Substitutions in a nanobody against acetyl-coenzyme A synthetase

The target, acetyl-coenzyme A synthetase from Stegodyphus dumicola (possibly a single domain): MQHPAVHEVAVVGAPDPLRGAKVKAYVVLQDGWEATETLVRELQQHAKRLTAPYKYPREIEFVHTLPKTFSGKVKRDILRKHAENGEGSWE

The starting nanobody: QVQLVESGGGLVQAGGSLRLSCAASGSSISFYGMGWYRQAPGKERELVAAISSSGSRTYYADSVKGRFTISRDNAKNTVYLQMNSLKPEDTAVYYCAAKDTFGPKIYWGQGTQVTVSS

In silico complex, binder last:
Amino acid sequence: MQHPAVHEVAVVGAPDPLRGAKVKAYVVLQDGWEATETLVRELQQHAKRLTAPYKYPREIEFVHTLPKTFSGKVKRDILRKHAENGEGSWE
Amino acid sequence: QVQLVESGGGLVQAGGSLRLSCAASGSSISFYGMGWYRQAPGKERELVAAISSSGSRTYYADSVKGRFTISRDNAKNTVYLQMNSLKPEDTAVYYCAAKDTFGPKIYWGQGTQVTVSS
């Protein structure tokens, strides 16, 4: 997803009672951008224009950083676990 | 760095209600998962409620489920804990906490005393 506000993004599947799964994006913003509900909707509409309707992120969460290996790869297992068990990751 | 100041504590009769507020400064709470902890005399600090940075997910300790509600107001940079049906065992110092979702550090407020008389 290319947007001026986005510094970095990682996308995972998340549980959805209605559809079984949904797309969730974890977004690191460029400096000077605010994490607002308006920006969430703007990013979702941007993604809809660029991908199939069912593949756009139905959920966006803004974070300061993404979890990475020493080699710099995003640790998707941590993201997926957080998306599945948000309450349990508050440790 | 985010700085947190709790308010709204006090003395209340059992069965009563209280609303705690946590005002944040120095950073937007939109980047943080937010939580309320409490510590009673002679006990370890325990997590009472938490809410994700997006607000899409909440957590409640079993001892408070159905009685306490955490909420956030990002426009006011403030997090709330609505405490209903209070019991003497809810007596504690309540602390607001902010956690960067994938960062290791937890930022703490100074605490506000809640006392529930029987």

The site spans the target's strand from Glu59 to Phe62, loops carrying Ala35, Val63, His64 and Trp90, and a helix bearing Ile78, Leu79 and His82. Numbering is sequential along each chain, without an antibody scheme. Every structure here, and every gain, loss or tie, is a computational estimate rather than a measurement. Each step alters the parent, the best design so far, and residues belong to the nanobody unless marked as the target's.

1. What does serine in place of Thr58 do in CDR2? Prediction: the variant scores level with the parent, which stays. Threonine only grazes target Glu87 and serine makes no lasting contact, so there seems little to lose. New hydrogen bonds elsewhere, to target Glu59 and Glu61, bring no net gain.

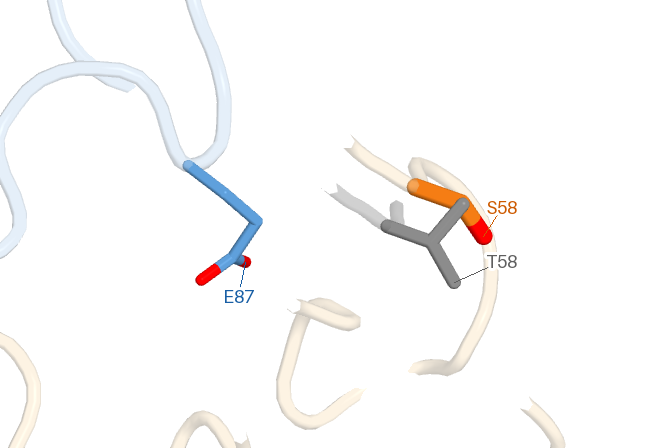
Serine in place of Thr58 near target Glu87, with the old side chain gray, the new one orange and target residues blue. Here and below, any dashes link polar atoms that lie close in one sampled model; the text follows the consensus of the predictions, so the two can differ.

2. How do aspartate in place of Met34 (CDR1) and leucine in place of Phe102 (CDR3) fare? Prediction: below the parent, with no reliable pose. Phe102 had rested against target Tyr26, Val63, Pro67, Ile78, Leu79 and His82, while Met34 hardly reached target Trp90. Leucine may underfill that largely hydrophobic pocket, or the new charge may disturb the nanobody's fold.

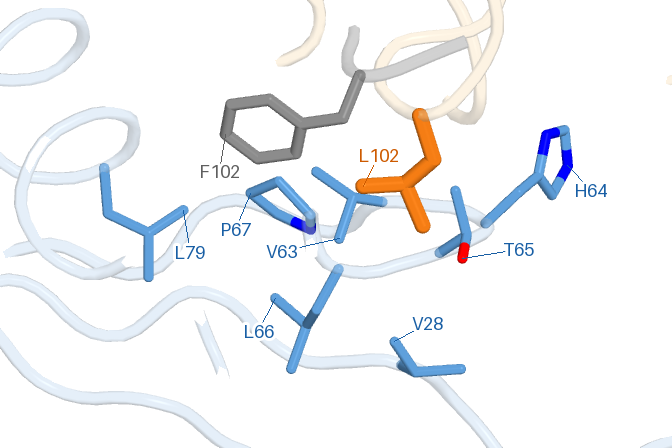
Leucine in place of Phe102, overlaid on the earlier pose, near target Val63, Pro67 and Leu79.

3. What about methionine in place of Ser30 in CDR1? Prediction: it scores far above the parent and replaces it. Serine hydrogen-bonded to the backbone of target Ala35; methionine lies across target Ala35, Thr36, Glu37 and Phe62. Framework Asn74 also gains a hydrogen bond to target Glu37. The long, nonpolar side chain probably covers surface that serine cannot reach.

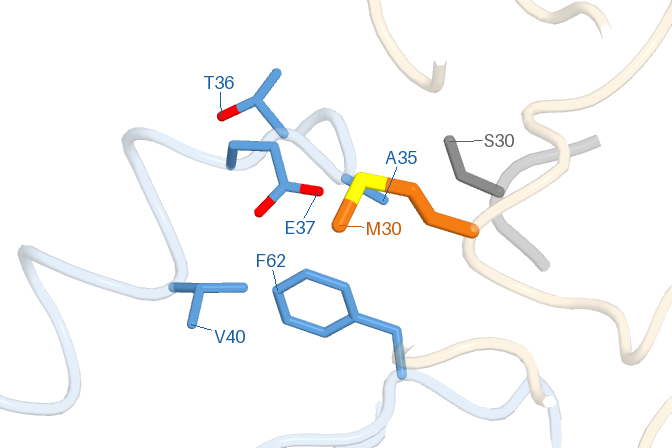
Methionine in place of Ser30, with target Ala35, Thr36, Glu37 and Phe62.

4. What follows from aspartate in place of Ser27 (CDR1) and threonine in place of Ser54 (CDR2)? Prediction: the pair scores above the parent and is carried forward. Asp27 turns a glancing contact with target His64 into a hydrogen bond, although Tyr32 stops touching that histidine and Asp100 loses its bond to it. Thr54 keeps serine's contacts with target Glu59 and, a methyl group larger, also meets target Glu61. Either substitution could be responsible.

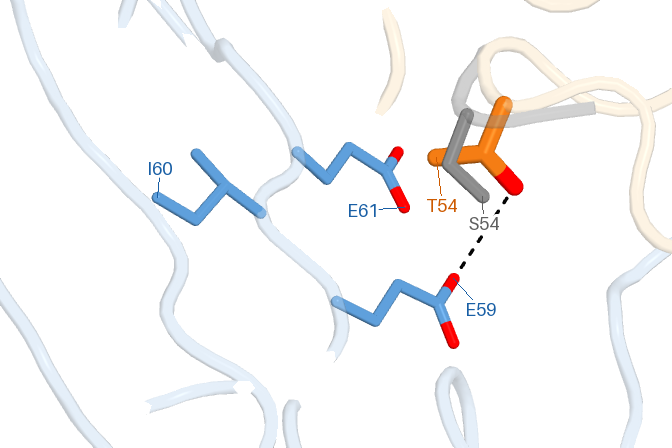
Threonine in place of Ser54, with target Glu59, Ile60 and Glu61.

5. How does CDR1 take serine in place of Met30 and proline in place of Gly33? Prediction: the design falls far below the parent. Proline adds packing on target Glu87 and Trp90, but position 30 retreats to target Ala35 alone, and the hydrogen bonds of Thr54 and Asn74 disappear. Step 3 makes the missing methionine a likely cause, though proline may also strain the loop.

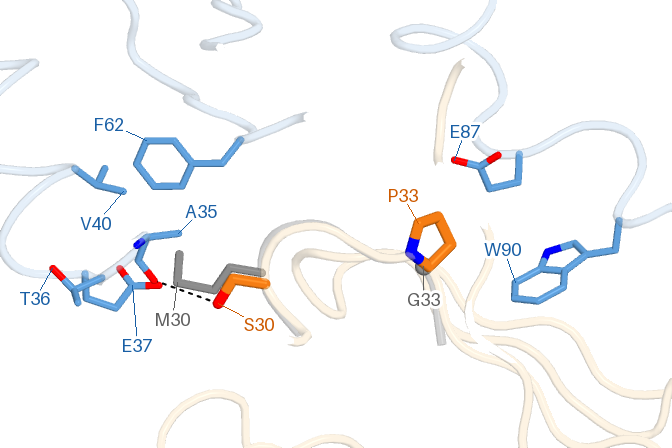
Serine in place of Met30 and proline in place of Gly33, with target Ala35, Phe62 and Trp90.

6. What happens with phenylalanine in place of Asp27 and asparagine in place of Ser53 (CDR2)? Prediction: the variant scores far below the parent. Phenylalanine cannot keep aspartate's hydrogen bond to target His64 and finds no stable contact. Asn53 retains serine's contacts with target Glu61 and adds a bond to the backbone of target Phe62. The contacts alone hardly explain so large a drop.

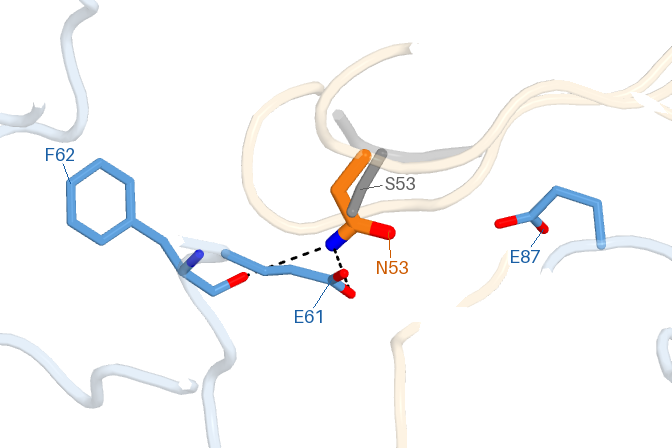
Asparagine in place of Ser53, with target Glu61, Phe62 and Glu87.

7. How does CDR3 respond to phenylalanine in place of Ala97 and glutamate in place of Asp100? Prediction: this design scores above the parent and succeeds it. Both positions keep their partners, target Trp90 and His64 respectively. Framework Tyr37 trades packing on that tryptophan for a bond to its backbone, and Lys99 stops packing on it. An aromatic ring may suit the indole better than a methyl group, but neither substitution is isolated.

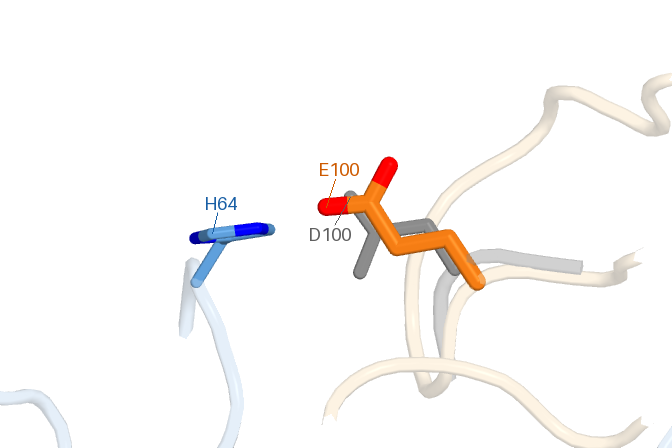
Glutamate in place of Asp100, with target His64.

8. What comes of serine in place of Phe31 (CDR1) with asparagine in place of Ser53? Prediction: a result far below the parent. Phenylalanine spanned target Ala35, Phe62, Val63 and His64; serine reaches only the histidine. Ser28 moves onto target Ala35 and Asn53 adds packing on target Glu61, apparently without compensating. Losing the ring is a plausible cause, but Asn53 also features in step 6.

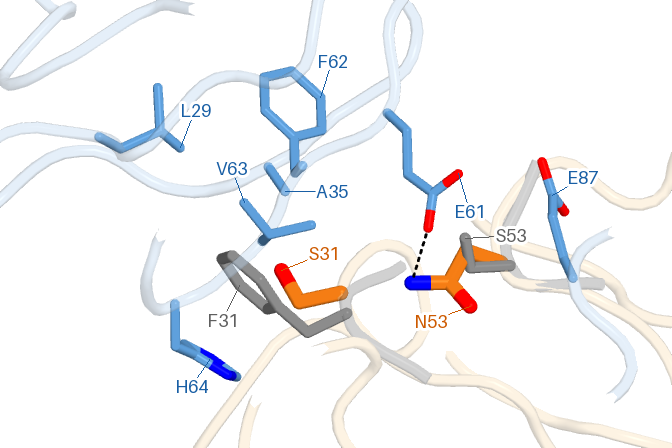
Serine in place of Phe31 and asparagine in place of Ser53, with target Ala35 and Glu61 through His64.

9. What does isoleucine in place of Phe102 do alone? Prediction: it scores below the parent. Isoleucine still meets target Val63, Pro67, Leu79 and His82 but misses Tyr26 and Ile78 there, and contacts from Tyr37 and Glu100 lapse. Hydrophobicity alone seems insufficient: the pocket appears to need the ring's reach.

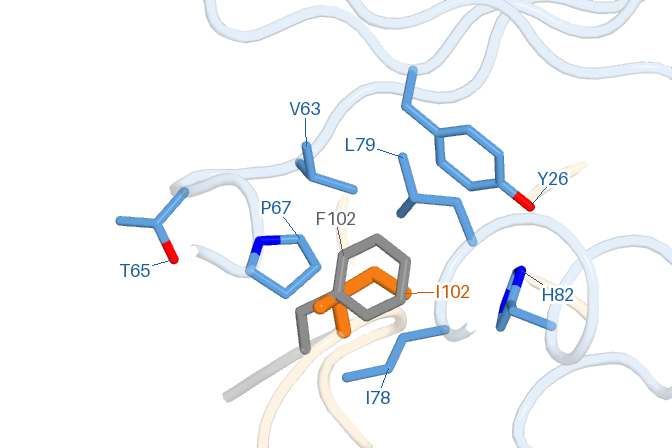
Isoleucine in place of Phe102, with target Tyr26, Val63, Ile78 and His82.

10. And asparagine in place of Thr54 with leucine in place of Arg57, both in CDR2? Prediction: the parent stays, as the pair scores below it. Asn54 still bonds to target Glu59 but exchanges packing on target Glu61 for a bond to the backbone of target Ile60. Leu57 touches target Asn85 yet cannot donate arginine's hydrogen bond to its backbone. Either loss might matter.

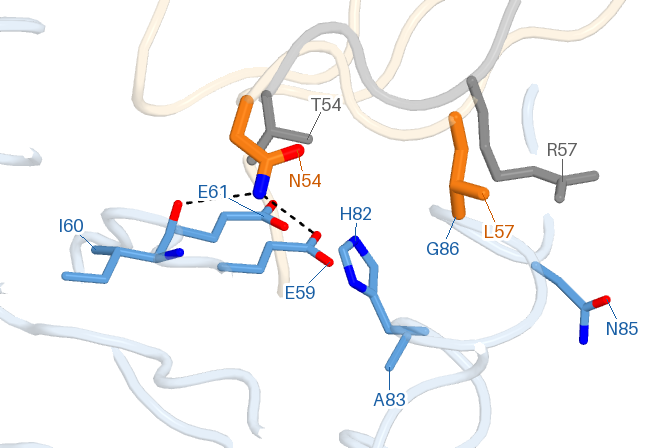
Asparagine in place of Thr54 and leucine in place of Arg57, with target Glu59, Glu61 and Asn85.

11. Where do arginine in place of Phe31 and phenylalanine in place of Tyr59 (CDR2) lead? Prediction: far below the parent, without a dependable pose. Tyr59 had no persistent contact, so suspicion falls on putting a charge where Phe31 lay against the mostly nonpolar surface of target Ala35, Phe62 and Val63.

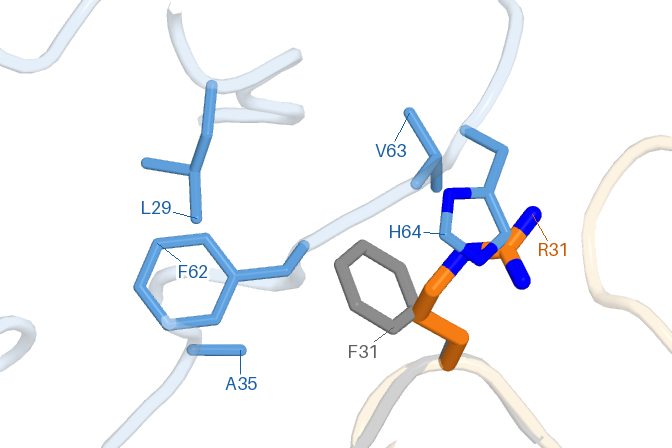
Arginine in place of Phe31, overlaid on the earlier pose, with target Ala35, Phe62, Val63 and His64.

12. What is the effect of arginine in place of Lys99 in CDR3? Prediction: it ties with the parent and is not kept. Lysine brushed target Ser89; arginine, equally positive, lies against target Trp90, as Tyr59 now does. Arg57 loses its bond to target Asn85, so gains and losses may cancel.

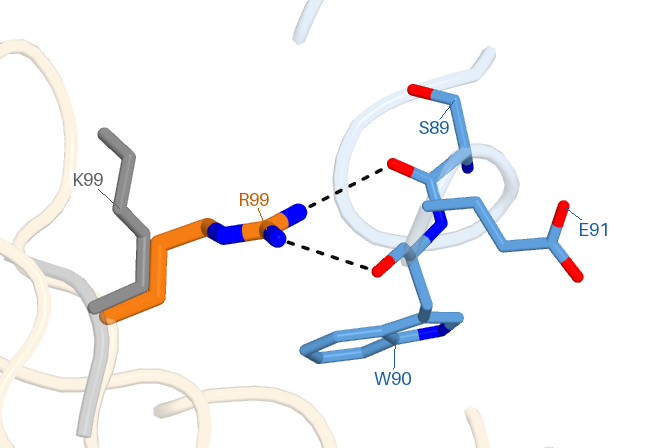
Arginine in place of Lys99, with target Ser89, Trp90 and Glu91.

13. How about serine in place of Gly33 with phenylalanine in place of Tyr59? Prediction: the design scores about even, leaving the parent unchanged. Both residues now pack on target Trp90, Ser33 hydrogen-bonds to it, and Lys99 forms a salt bridge with target Glu87, all without evident benefit. Phe59 being tolerated here points to Arg31 as the problem in step 11.

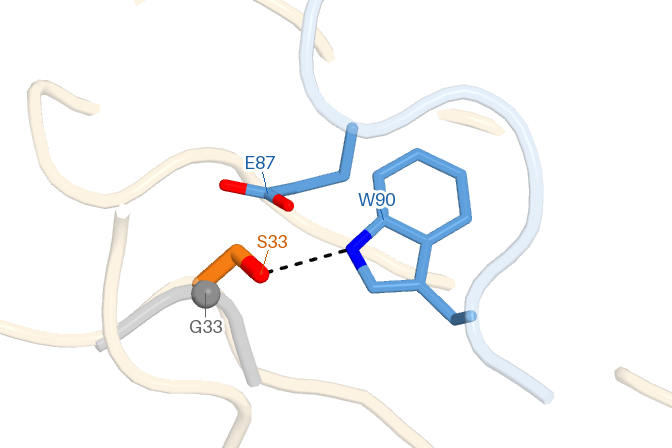
Serine in place of Gly33, with target Glu87 and Trp90.

14. What do glycine in place of Ser28 and arginine in place of Gly33 bring to CDR1? Prediction: the variant scores alongside the parent, which remains. Position 28 gives up a faint contact with target Ala35. Arg33 makes a salt bridge with target Glu87 and bonds to the backbone of target Ser89. Around target Trp90, Arg57 and Tyr59 gain contacts while Tyr37 and Phe97 lose theirs, perhaps an even exchange.

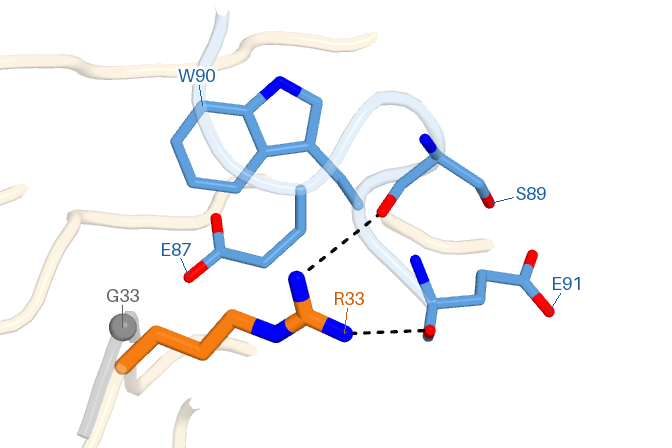
Arginine in place of Gly33, with target Glu87, Ser89 and Trp90.

15. What results from isoleucine in place of Thr54 and tyrosine in place of Phe97? Prediction: neither above nor below the parent, so it is retained. Ile54 loses the hydrogen bond to target Glu59 but still packs on it and on target Glu61; Tyr97 leaves target Trp90. Branched shape may matter more than the hydroxyl at 54, and the ring contact at 97 looks dispensable.

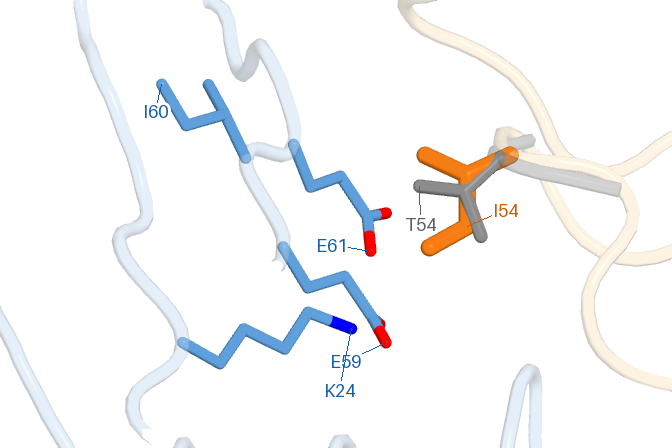
Isoleucine in place of Thr54, with target Glu59 and Glu61.

16. How do serine in place of Met30 and phenylalanine in place of Met34 compare? Prediction: they score far below the parent. Ser30 merely skims target Ala35 and Phe62, Phe34 makes no lasting contact, and Tyr37, Thr54 and Asn74 lose hydrogen bonds. As in step 5, uncovering methionine's patch is the likelier explanation.

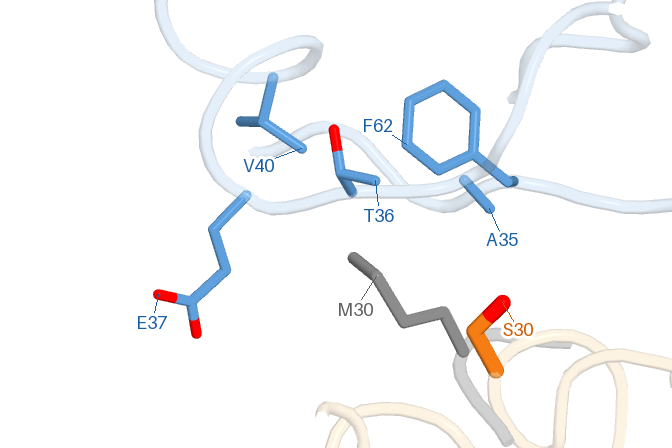
Serine in place of Met30, with target Ala35, Thr36, Glu37 and Phe62.

17. What about alanine in place of Met30 with glutamine in place of Thr101 (CDR3)? Prediction: the pair lands far below the parent. Alanine scarcely reaches target Ala35 and Phe62, and Thr54 and Asn74 again lose their bonds. Gln101 preserves packing on target Val63 and His82, shifting its hydrogen bond from target Glu61 to the histidine. Position 30 probably needs length as well as nonpolar character, though glutamine may share the blame.

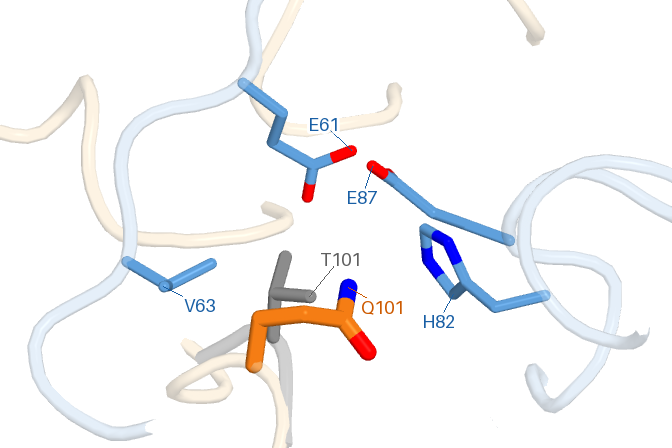
Glutamine in place of Thr101, with target Glu61, Val63 and His82.

18. What happens with serine in place of Phe31 and threonine in place of Ser56 (CDR2)? Prediction: the design scores far below the parent. Position 31 keeps only target His64, while positions 54 and 56 both lose hydrogen bonds to target Glu59. The echo of step 8, with a different accompanying substitution, implicates the missing ring.

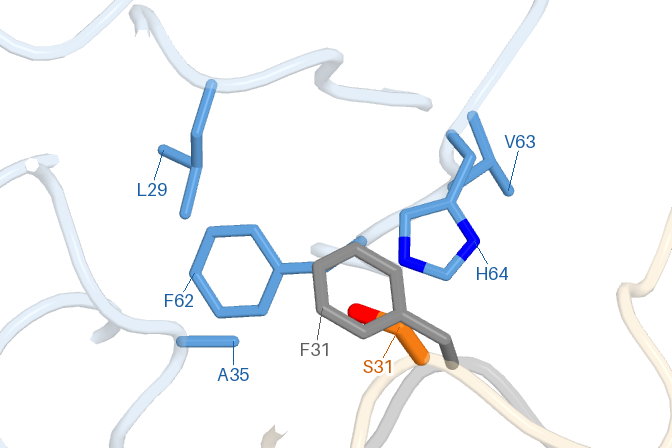
Serine in place of Phe31, with target Ala35, Phe62, Val63 and His64.

The best design comes from step 7, carrying Asp27, Met30, Thr54, Phe97 and Glu100. It scores far above the start, with a confidently predicted interface.

Its sequence: QVQLVESGGGLVQAGGSLRLSCAASGDSIMFYGMGWYRQAPGKERELVAAISSTGSRTYYADSVKGRFTISRDNAKNTVYLQMNSLKPEDTAVYYCFAKETFGPKIYWGQGTQVTVSS

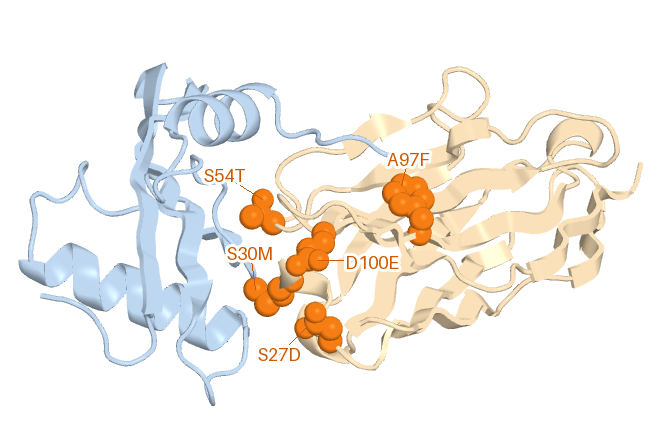
The final complex, target pale blue and nanobody pale orange, with side chains that differ from the start as orange spheres.

For this target, the predictions favor large hydrophobic side chains at three nanobody positions: methionine at 30 across target Ala35 to Glu37 and Phe62, phenylalanine at 31 against target Val63 and His64, and phenylalanine at 102 in the pocket reaching target Tyr26 and Ile78. With less certainty, since these substitutions come in pairs, they favor aspartate at 27 and glutamate at 100 beside target His64, serine at 53 and a branched residue at 54 along target Glu59 and Glu61, arginine at 57, and an aromatic residue at 97. They disfavor small residues at 30 or 31, arginine at 31, smaller aliphatic residues at 102 and possibly asparagine at 53. Extra contacts from 33, 59 or 99 around target Glu87 and Trp90 bring no predicted gain.